Fitting an antibody to a charged and greasy patch of YbgC

A surface that mixes charged and nonpolar side chains poses a chemical problem: a binder must cover the greasy parts without stripping water from a charge and leaving it unpartnered. The site studied here, on the bacterial acyl-CoA thioesterase YbgC, was such a surface, with lysines and glutamates lying among isoleucines and aromatic rings on its strands and loops. All the structures and binding effects described below were computed, and none was measured.

Target sequence: MNKNIIKKKIYYHDTDAGGVVYYANYLKYFEEGRTQYFETKGIFTEELLKEGIAFVVAKAEIEYKKPVRYKESIDIITGIEEIRNSSVVFYQEVFKGKNLCCRARIVVVCVNKNMKPIRIPEQIKKLWRALE

Starting antibody Fv, heavy and light variable domains: VH: EVQLVESGGGVVQPGGSLRLSCAVSGFTVSDYYMHWVRQAPGKGLDWVSLIDPDGGDTYYADSVKGRFTISRDSSKNSLYLQMNSLRTEDTALYYCAKERPSTTNVIINALDIWGQGTMVTVSS VL: DIQMTQSPSSLSASVGDRVTITCRASQSIYYDLNWYQQKPGKAPKLLIYVTSKLQSGVPSRFSGSGSGTDFTLTISSLQPEDFATYYCQQGRLLPFTFGPGTKVDIK

Predicted complex (target, then binder):
């Protein structure tokens, strides 16, 4: 099992008028988490694009548990829940200290340049299954 | 030499109060997550409370919320558990424990250093 | 709350035996499982953290495996000092919860 952790401090631009992280911004934090997760496994989005391969979000299920406020620090956690033939399910979370603030299941689909689903290359699946 | 030494346990009637202390040596108490864990006689382990490093946010098991308060005193390098409105089911050996630090890639919520415990008995 | 169970509740074994203890979580905890050893009259001692990582000073005969909801602690060749009660603990979500323990006795 591999988890990736991004540590982030919340700034004014992250918050809404109520002083808490705007709910849609969690999707941006999760995208950053998935990008770093790929990169720690040697998988780079720009190189995949040269080969006509991309991963696009097909579904996001998100639960908002506790608010996060300006200048608070969070951990953005990314791991894989399930690897399918043409998609992968990420399990992603945001913690403030020991408090779970947000969690999500995010399905990304492997696609070609025409946005049609294709099989995930086997060497990518092997890299994701390699436990450290 | 790392050591945690609990004190302040005793016998108290239901509804009473006790204050447990944990003297810390070998590390600075405010640098790590610190926990209280209890063990009723002949039973398993039951997590009670923790306090964050530096900022000191506190967390409690539902069974003790509103009755117990975890705190620390950096000048005495000590951890405390104030226990109010004690119940017979709070009878246990109370341990203080230090959390193992997490790494960049691995979150570890494990307790690597434990004290010997101090016994709290709540009975009439 | 995440409930932890352990199996068996107790076992008897001889020195040199291979011992296996299982732990199950009520929901996925991914790899966030820790193992502790407790001898009578003593505090618990961390053995294994994050499923399979050995704590410093713990003998290599101890190993851990599993993921998701099912986890195993293995002692490859039981030694006299290994007779104790073993607890699993999930480190995923508050409240952190422990299994009920497995007592390993000399046969």
């Amino acid at each position: 099992m591999n988890k990736n952790i991004i540590k982030k401090k919340i700034y004014y631009h992250d918050t809404d008028a109520g002083g808490v992280v705007y709910y849609a911004n969690y999707l941006k934090y999760f995208e950053e988490g998935r990008t770093q997760y790929f990169e720690t496994k040697g998988i780079f989005t720009e190189e995949l694009l040269k080969e006509g391969i991309a991963f696009v979000v097909a579904k996001a299920e998100i639960e908002y548990k506790k608010p996060v406020r300006y200048k608070e620090s969070i951990d953005i956690i990314t791991g894989i829940e399930e690897i399918r033939n043409s998609s992968v399910v990420f399990y992603q979370e945001v913690f403030k200290g020991k408090n779970l603030c947000c969690r999500a299941r995010i399905v990304v689909v492997c696609v070609n340049k025409n946005m049609k689903p294709i099989r995930i290359p086997e060497q990518i699946k092997k890299l994701w299954r390699a436990l450290e | 030499e790392v050591q945690l030494v609990e004190s302040g346990g005793g016998v108290v009637q239901p509804g009473g109060s006790l204050r447990l202390s944990c003297a810390v040596s070998g590390f600075t108490v405010s640098d790590y997550y610190m926990h209280w864990v209890r063990q009723a006689p002949g039973k398993g382990l039951d997590w009670v409370s923790l306090i964050d490093p530096d900022g000191g946010d506190t967390y409690y098991a539902d069974s003790v919320k509103g009755r117990f308060t975890i705190s620390r005193d950096s000048s005495k390098n000590s951890l405390y558990l104030q226990m109010n409105s004690l119940r017979t089911e709070d009878t246990a050996l109370y341990y203080c424990a230090k959390e193992r630090p997490s790494t960049t890639n691995v979150i570890i919520n494990a307790l690597d250093i434990w004290g010997q415990g101090t016994m709290v008995t709540v009975s009439s | 709350d995440i409930q932890m169970t352990q199996s068996p509740s107790s076992l008897s074994a001889s020195v040199g035996d291979r011992v296996t203890i299982t732990c199950r979580a009520s929901q996925s905890i991914y790899y966030d499982l820790n193992w502790y050893q407790q001898k009578p009259g003593k505090a618990p001692k961390l053995l294994i953290y994050v499923t399979s990582k050995l704590q410093s000073g713990v003998p290599s005969r101890f190993s851990g495996s599993g993921s998701g909801t099912d986890f195993t602690l293995t002692i490859s060749s039981l030694q006299p000092e290994d007779f104790a009660t073993y607890y699993c603990q999930q480190g995923r979500l508050l409240p952190f919860t422990f299994g009920p323990g497995t007592k390993v006795d000399i046969k």

Numbering runs sequentially along each chain, and residues with no heavy-chain or light-chain label belong to the target.

In the starting model, Lys98 sat in a target loop, ringed by the antibody. Heavy-chain Glu99 paired with its charge, heavy-chain Asn109 hydrogen-bonded to it, and heavy-chain Tyr59 bonded to its backbone. Heavy-chain Tyr33 and Leu50 and light-chain Leu94 lay against it. Elsewhere, heavy-chain Ile107 rested on Ile5 and Ile77, light-chain Asp32 formed a salt bridge with Lys3, and light-chain Leu93 covered Phe95 and Leu100. This design served as the first lead.

The first mutant changed heavy-chain valine 106 to leucine, in CDR-H3, and predicted affinity was higher. Both side chains only grazed Ile5, so the contacts offered no explanation. Leucine branches farther from the backbone than valine and might have suited the loop's shape better. The mutant became the current lead.

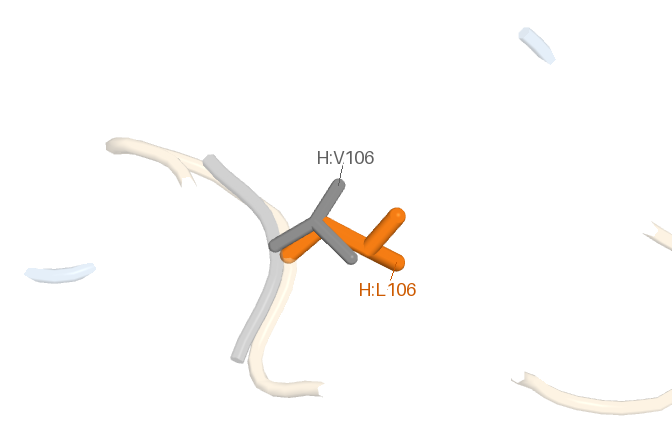
Heavy-chain valine 106 to leucine, with the old side chain gray and the new one orange; target residues, blue in the close-ups, were too distant to be drawn here. Only one of the repeated predictions is pictured each time, with dashes for its possible hydrogen bonds; the text goes by what most predictions agree on, which may be fewer bonds.

The next mutant combined heavy-chain asparagine 105 to threonine with light-chain arginine 92 to histidine, and it outperformed the current lead in silico. In CDR-L3, the arginine had formed a salt bridge with Glu93 but had also held a positive charge near Lys3. Histidine, usually neutral, hydrogen-bonded to Glu93 without that repulsion. Heavy-chain residue 105 merely brushed the target's N-terminal stretch in either form. Relief of the like-charge contact was a plausible cause, though neither swap was tested alone. Both were kept.

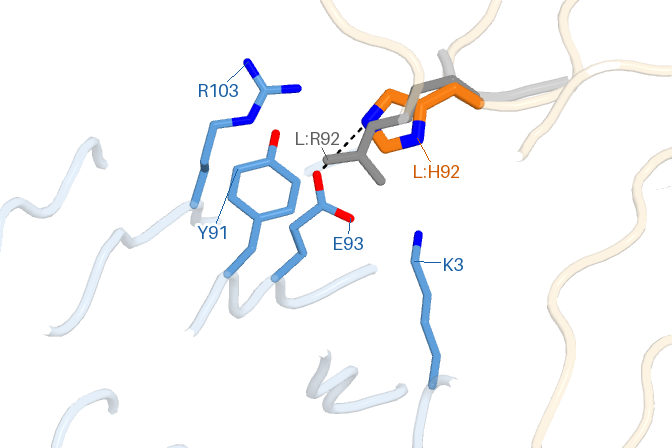
Light-chain arginine 92 to histidine, with target Lys3, Tyr91, Glu93 and Arg103.

Changing light-chain leucine 94 to threonine, in CDR-L3, left predicted affinity about the same. The shorter, polar side chain largely withdrew from Lys98. Meanwhile light-chain Phe96 settled against that lysine and heavy-chain Tyr59 gained a hydrogen bond to Asn99, which may have offset the loss. The current lead kept its leucine.

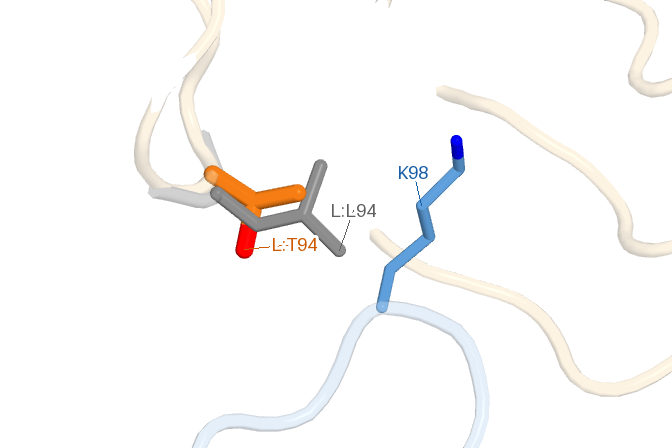
Light-chain leucine 94 to threonine, beside target Lys98.

With heavy-chain asparagine 109 to serine, in CDR-H3, the modelled interaction got weaker. Serine still hydrogen-bonded to Lys98, so no missing contact accounted for the drop. The longer amide may have met the lysine with better geometry, since hydrogen bonds vary greatly in quality. Asparagine stayed.

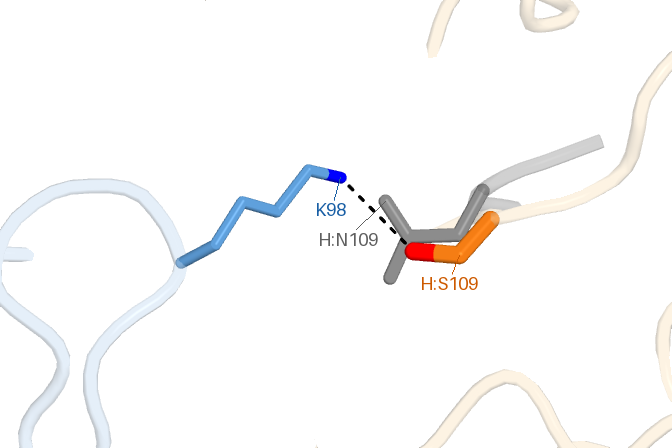
Heavy-chain asparagine 109 to serine, beside target Lys98.

Heavy-chain isoleucine 107 to valine, heavy-chain isoleucine 108 to valine and light-chain lysine 53 to arginine came together, and predicted affinity rose. Heavy-chain Val107 kept the contacts with Ile5 and Ile77, and now also lay against Lys3 and bonded to it backbone to backbone. Heavy-chain residue 108 had no lasting target contact before or after. In CDR-L2, the lysine had hardly reached Glu132, whereas the arginine formed a salt bridge with it and a hydrogen bond to Asn2.

Nearby, heavy-chain Thr105 gained a backbone hydrogen bond to Asn2 and a contact with Thr40, and heavy-chain Leu106 met Asn2. CDR-H3 appeared to have seated itself more closely along the target's N-terminus, although no single swap could be credited. All three entered the current lead.

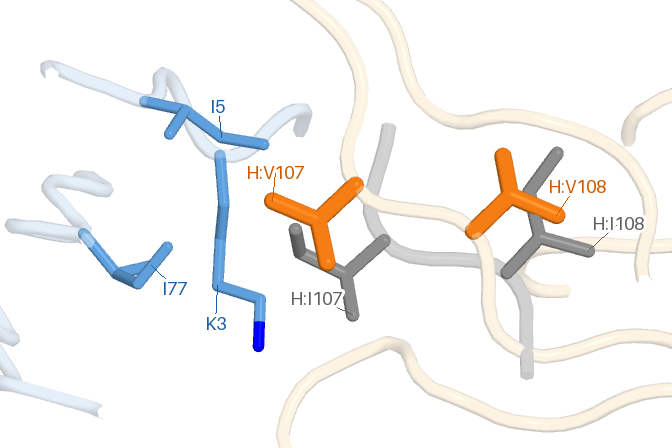
Heavy-chain isoleucines 107 and 108 to valine, with target Lys3, Ile5 and Ile77.

A mutant carrying heavy-chain valine 107 to leucine, light-chain tyrosine 31 to glutamine and light-chain phenylalanine 96 to tryptophan underperformed in silico. The leucine preserved the valine's contacts, and the tryptophan stayed as marginal to Lys98 as the phenylalanine had been. Glutamine, however, gave up most of the contact that the CDR-L1 ring had made with Met1. Light-chain Tyr30 shifted from Lys3 and Gly79 toward Glu81, and heavy-chain Thr105 lost its bond to Asn2. Loosening around the N-terminus may have caused the decline, and the swaps were dropped.

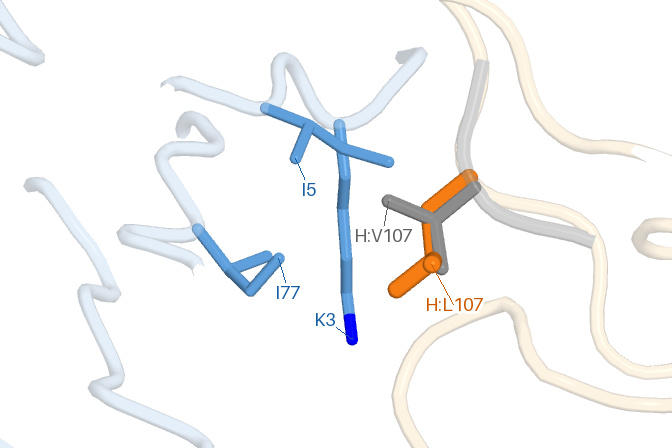
Heavy-chain valine 107 to leucine, with target Lys3, Ile5 and Ile77.

Pairing heavy-chain tyrosine 59 to histidine with light-chain leucine 93 to phenylalanine made predicted affinity much lower. In CDR-H2, the shorter histidine still touched Lys98 but no longer bonded to its backbone. In CDR-L3, the phenylalanine kept Leu100 but traded Phe95 for Arg103. Light-chain Tyr30 again left Lys3 and Gly79 and also lost a hydrogen bond to the Ile80 backbone. New contacts from light-chain His92 to Glu93 and light-chain Tyr30 to Glu81 evidently did not compensate. Either swap could have been responsible, and neither was retained.

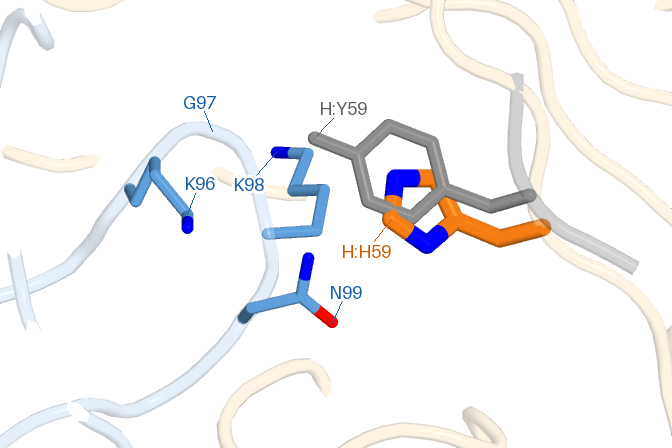
Heavy-chain tyrosine 59 to histidine, with the target segment from Lys96 to Asn99.

When heavy-chain threonine 105 to asparagine was joined by light-chain arginine 53 to phenylalanine, the modelled interaction weakened. The restored asparagine held on to Asn2 and Thr40 but lost the threonine's contact with Asn4. The phenylalanine, with neither a charge nor a polar group, gave up the links to Glu132 and Asn2 and only skimmed Asn2 and Leu131. That polar edge probably suited arginine better, though the two effects could not be separated. The current lead stood.

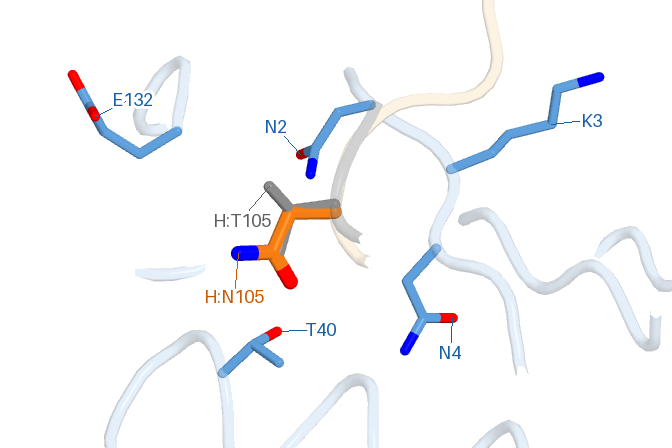
Heavy-chain threonine 105 to asparagine, with target Asn2, Asn4 and Thr40 among the residues drawn.

Heavy-chain threonine 105 to isoleucine, together with light-chain leucine 94 to methionine, lowered predicted affinity. Isoleucine kept the contacts with Asn2, Asn4 and Thr40, methionine lay on Lys98 as leucine had, and light-chain Phe96 joined it there. The contacts therefore left the result unexplained. A greasy group among polar neighbors, or the cost of ordering a flexible methionine, might have contributed. Both swaps were discarded.

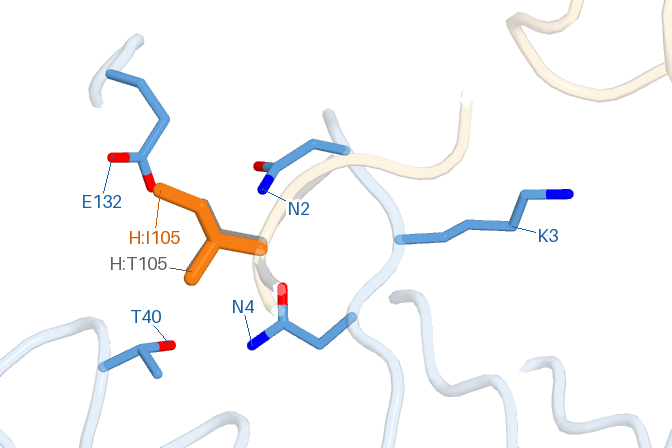
Heavy-chain threonine 105 to isoleucine, near target Asn2, Asn4 and Thr40.

The mutant with heavy-chain threonine 104 to arginine and heavy-chain valine 107 to phenylalanine outperformed the current lead in silico. The arginine kept the threonine's backbone pairing with Ile5. The phenylalanine kept the valine's pairing with Lys3 and its contacts with Lys3, Ile5 and Ile77. Light-chain Phe96 moved onto Lys98, while heavy-chain Leu106 and light-chain Arg53 let go of Asn2. The ring may have covered the isoleucines more fully, but the contacts showed no clear cause and the arginine could equally have mattered. Both swaps were carried forward.

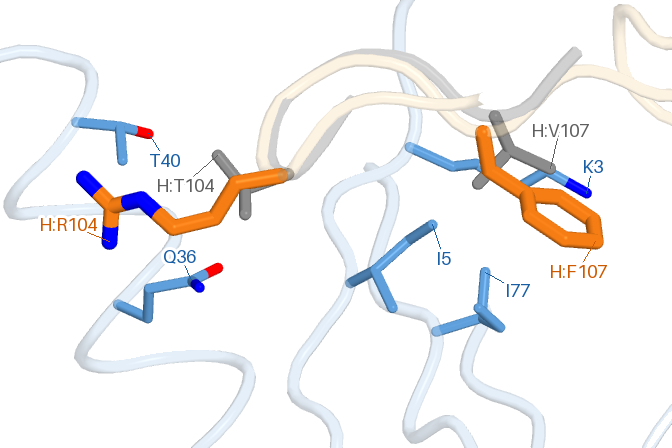
Heavy-chain valine 107 to phenylalanine and threonine 104 to arginine, with target Lys3, Ile5, Gln36, Thr40 and Ile77.

With heavy-chain threonine 105 to tyrosine, light-chain tyrosine 31 to serine and light-chain histidine 92 to aspartate, the modelled interaction got far weaker. In the current lead, the histidine had rested on Tyr91 and hydrogen-bonded to Tyr91 and Arg103. Aspartate made a salt bridge with Arg103 but put a negative charge beside Glu93, mirroring the earlier conflict between arginine and Lys3. Serine scarcely reached Met1. The new tyrosine kept Thr40 but lost the backbone bond to Asn2, heavy-chain Leu106 lost its backbone pairing with Lys3, and light-chain Tyr30 left Lys3 and Gly79. The damage was too widespread to assign to one swap, and none was kept.

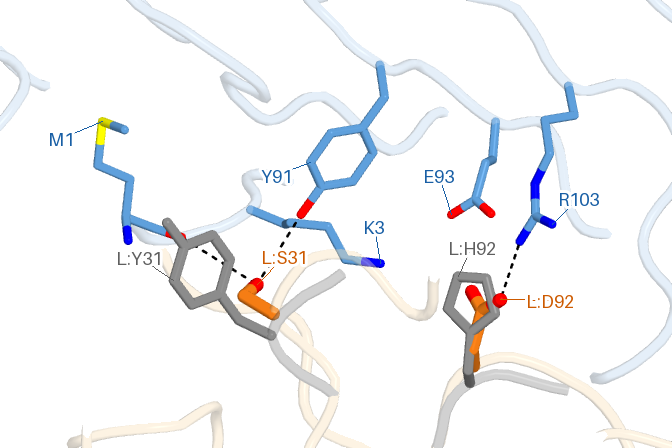
Light-chain histidine 92 to aspartate and tyrosine 31 to serine, with target Met1, Lys3, Tyr91, Glu93 and Arg103.

Light-chain tyrosine 30 to phenylalanine, in CDR-L1, performed about as well as the current lead in silico. The ring still lay across Lys3, Gly79, Ile80 and Tyr91, while the hydrogen bond to the Ile80 backbone disappeared with the hydroxyl. That bond apparently added little, perhaps because it only replaced one to water. The tyrosine remained.

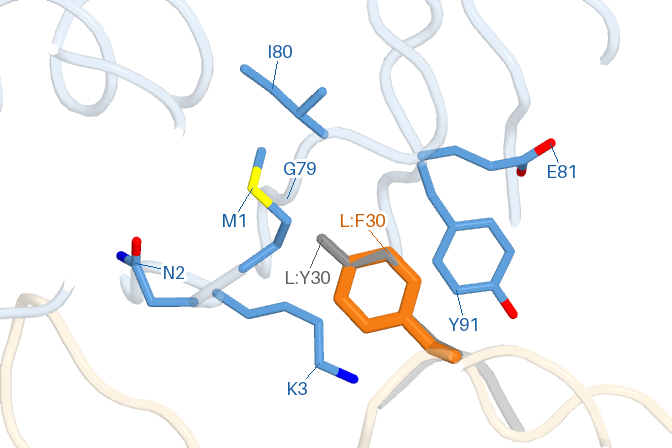
Light-chain tyrosine 30 to phenylalanine, with target residues including Lys3, Gly79, Ile80 and Tyr91.

Another mutant carried heavy-chain tyrosine 33 to phenylalanine, tyrosine 59 to phenylalanine and glutamate 99 to aspartate, and its predicted affinity was lower. Heavy-chain Phe33, in CDR-H1, stayed on Lys98 and added Gly97, and the aspartate preserved the salt bridge in CDR-H3. Heavy-chain Phe59, however, lost both the backbone bond and the packing with Lys98, and only brushed Asn99. Light-chain Leu93 also left Phe95, which heavy-chain Phe107 picked up. As with histidine at heavy-chain position 59, losing the hydroxyl's bond accompanied a decline, but again other swaps clouded the inference. The current lead was unchanged.

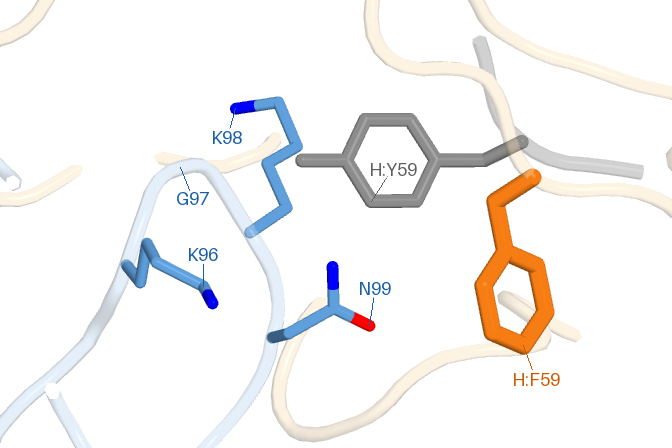
Heavy-chain tyrosine 59 to phenylalanine, with target Lys96, Gly97, Lys98 and Asn99.

Light-chain tyrosine 31 to phenylalanine made no clear difference to the modelled interaction. Either ring lay against Met1, which suggested that the hydroxyl was dispensable here. The swap was not adopted.

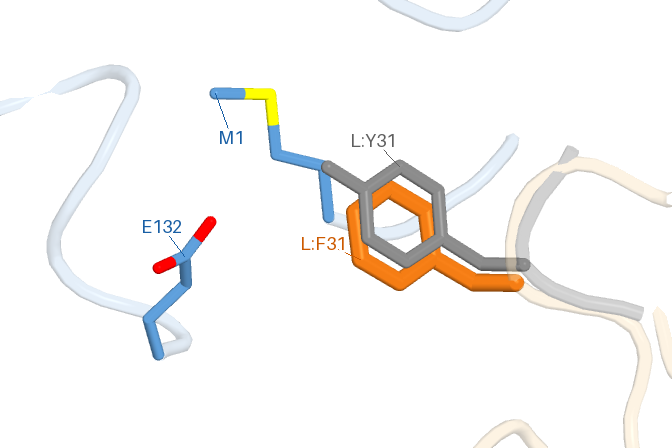
Light-chain tyrosine 31 to phenylalanine, with target Met1 and Glu132.

The best design overall was thus the lead established by the swaps to heavy-chain Arg104 and Phe107. It also carried heavy-chain Thr105, Leu106 and Val108 and light-chain Arg53 and His92. It far outperformed the starting design in silico, and its interface was predicted with confidence.

Final design: VH: EVQLVESGGGVVQPGGSLRLSCAVSGFTVSDYYMHWVRQAPGKGLDWVSLIDPDGGDTYYADSVKGRFTISRDSSKNSLYLQMNSLRTEDTALYYCAKERPSTRTLFVNALDIWGQGTMVTVSS VL: DIQMTQSPSSLSASVGDRVTITCRASQSIYYDLNWYQQKPGKAPKLLIYVTSRLQSGVPSRFSGSGSGTDFTLTISSLQPEDFATYYCQQGHLLPFTFGPGTKVDIK

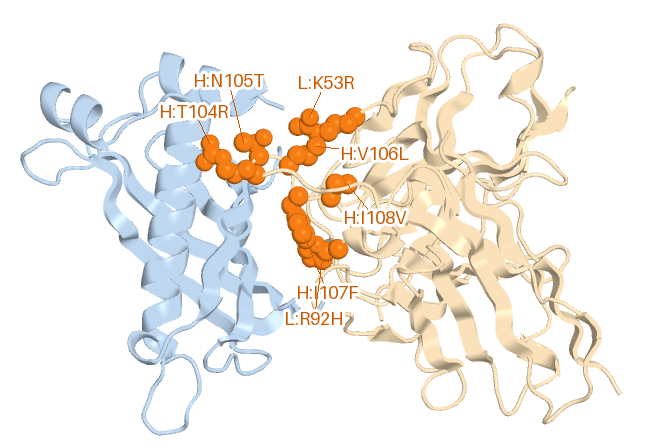
The whole final complex, with the target pale blue, the antibody pale orange and the side chains that differ from the start as orange spheres.

The predictions favored a binder that enclosed Lys98 with both polar and nonpolar partners: an acid at heavy-chain 99, asparagine rather than serine at heavy-chain 109, and rings and aliphatic groups along the lysine's stem. Tyrosine seemed the best choice at heavy-chain 59, where it reached the target's backbone. They also favored a CDR-H3 that bonded to Asn2, Lys3 and Ile5 through backbone hydrogen bonds, with threonine at heavy-chain 105, leucine at 106 and a hydrophobic side chain at 107 covering Ile5 and Ile77.

On the other chain, the favored features were rings at light-chain 30 and 31, each able to spare its hydroxyl, an acid at light-chain 32 facing Lys3, and leucine at light-chain 93 over Phe95 and Leu100. Light-chain 92, lying among opposite charges, appeared to suit a neutral hydrogen-bonding residue. The changes to avoid, judged from mutants with several swaps and therefore tentative, were a charge of either sign at light-chain 92, a polar side chain without a ring against Met1, a phenylalanine at light-chain 53, and anything that pulled CDR-H3 away from the target's N-terminal backbone.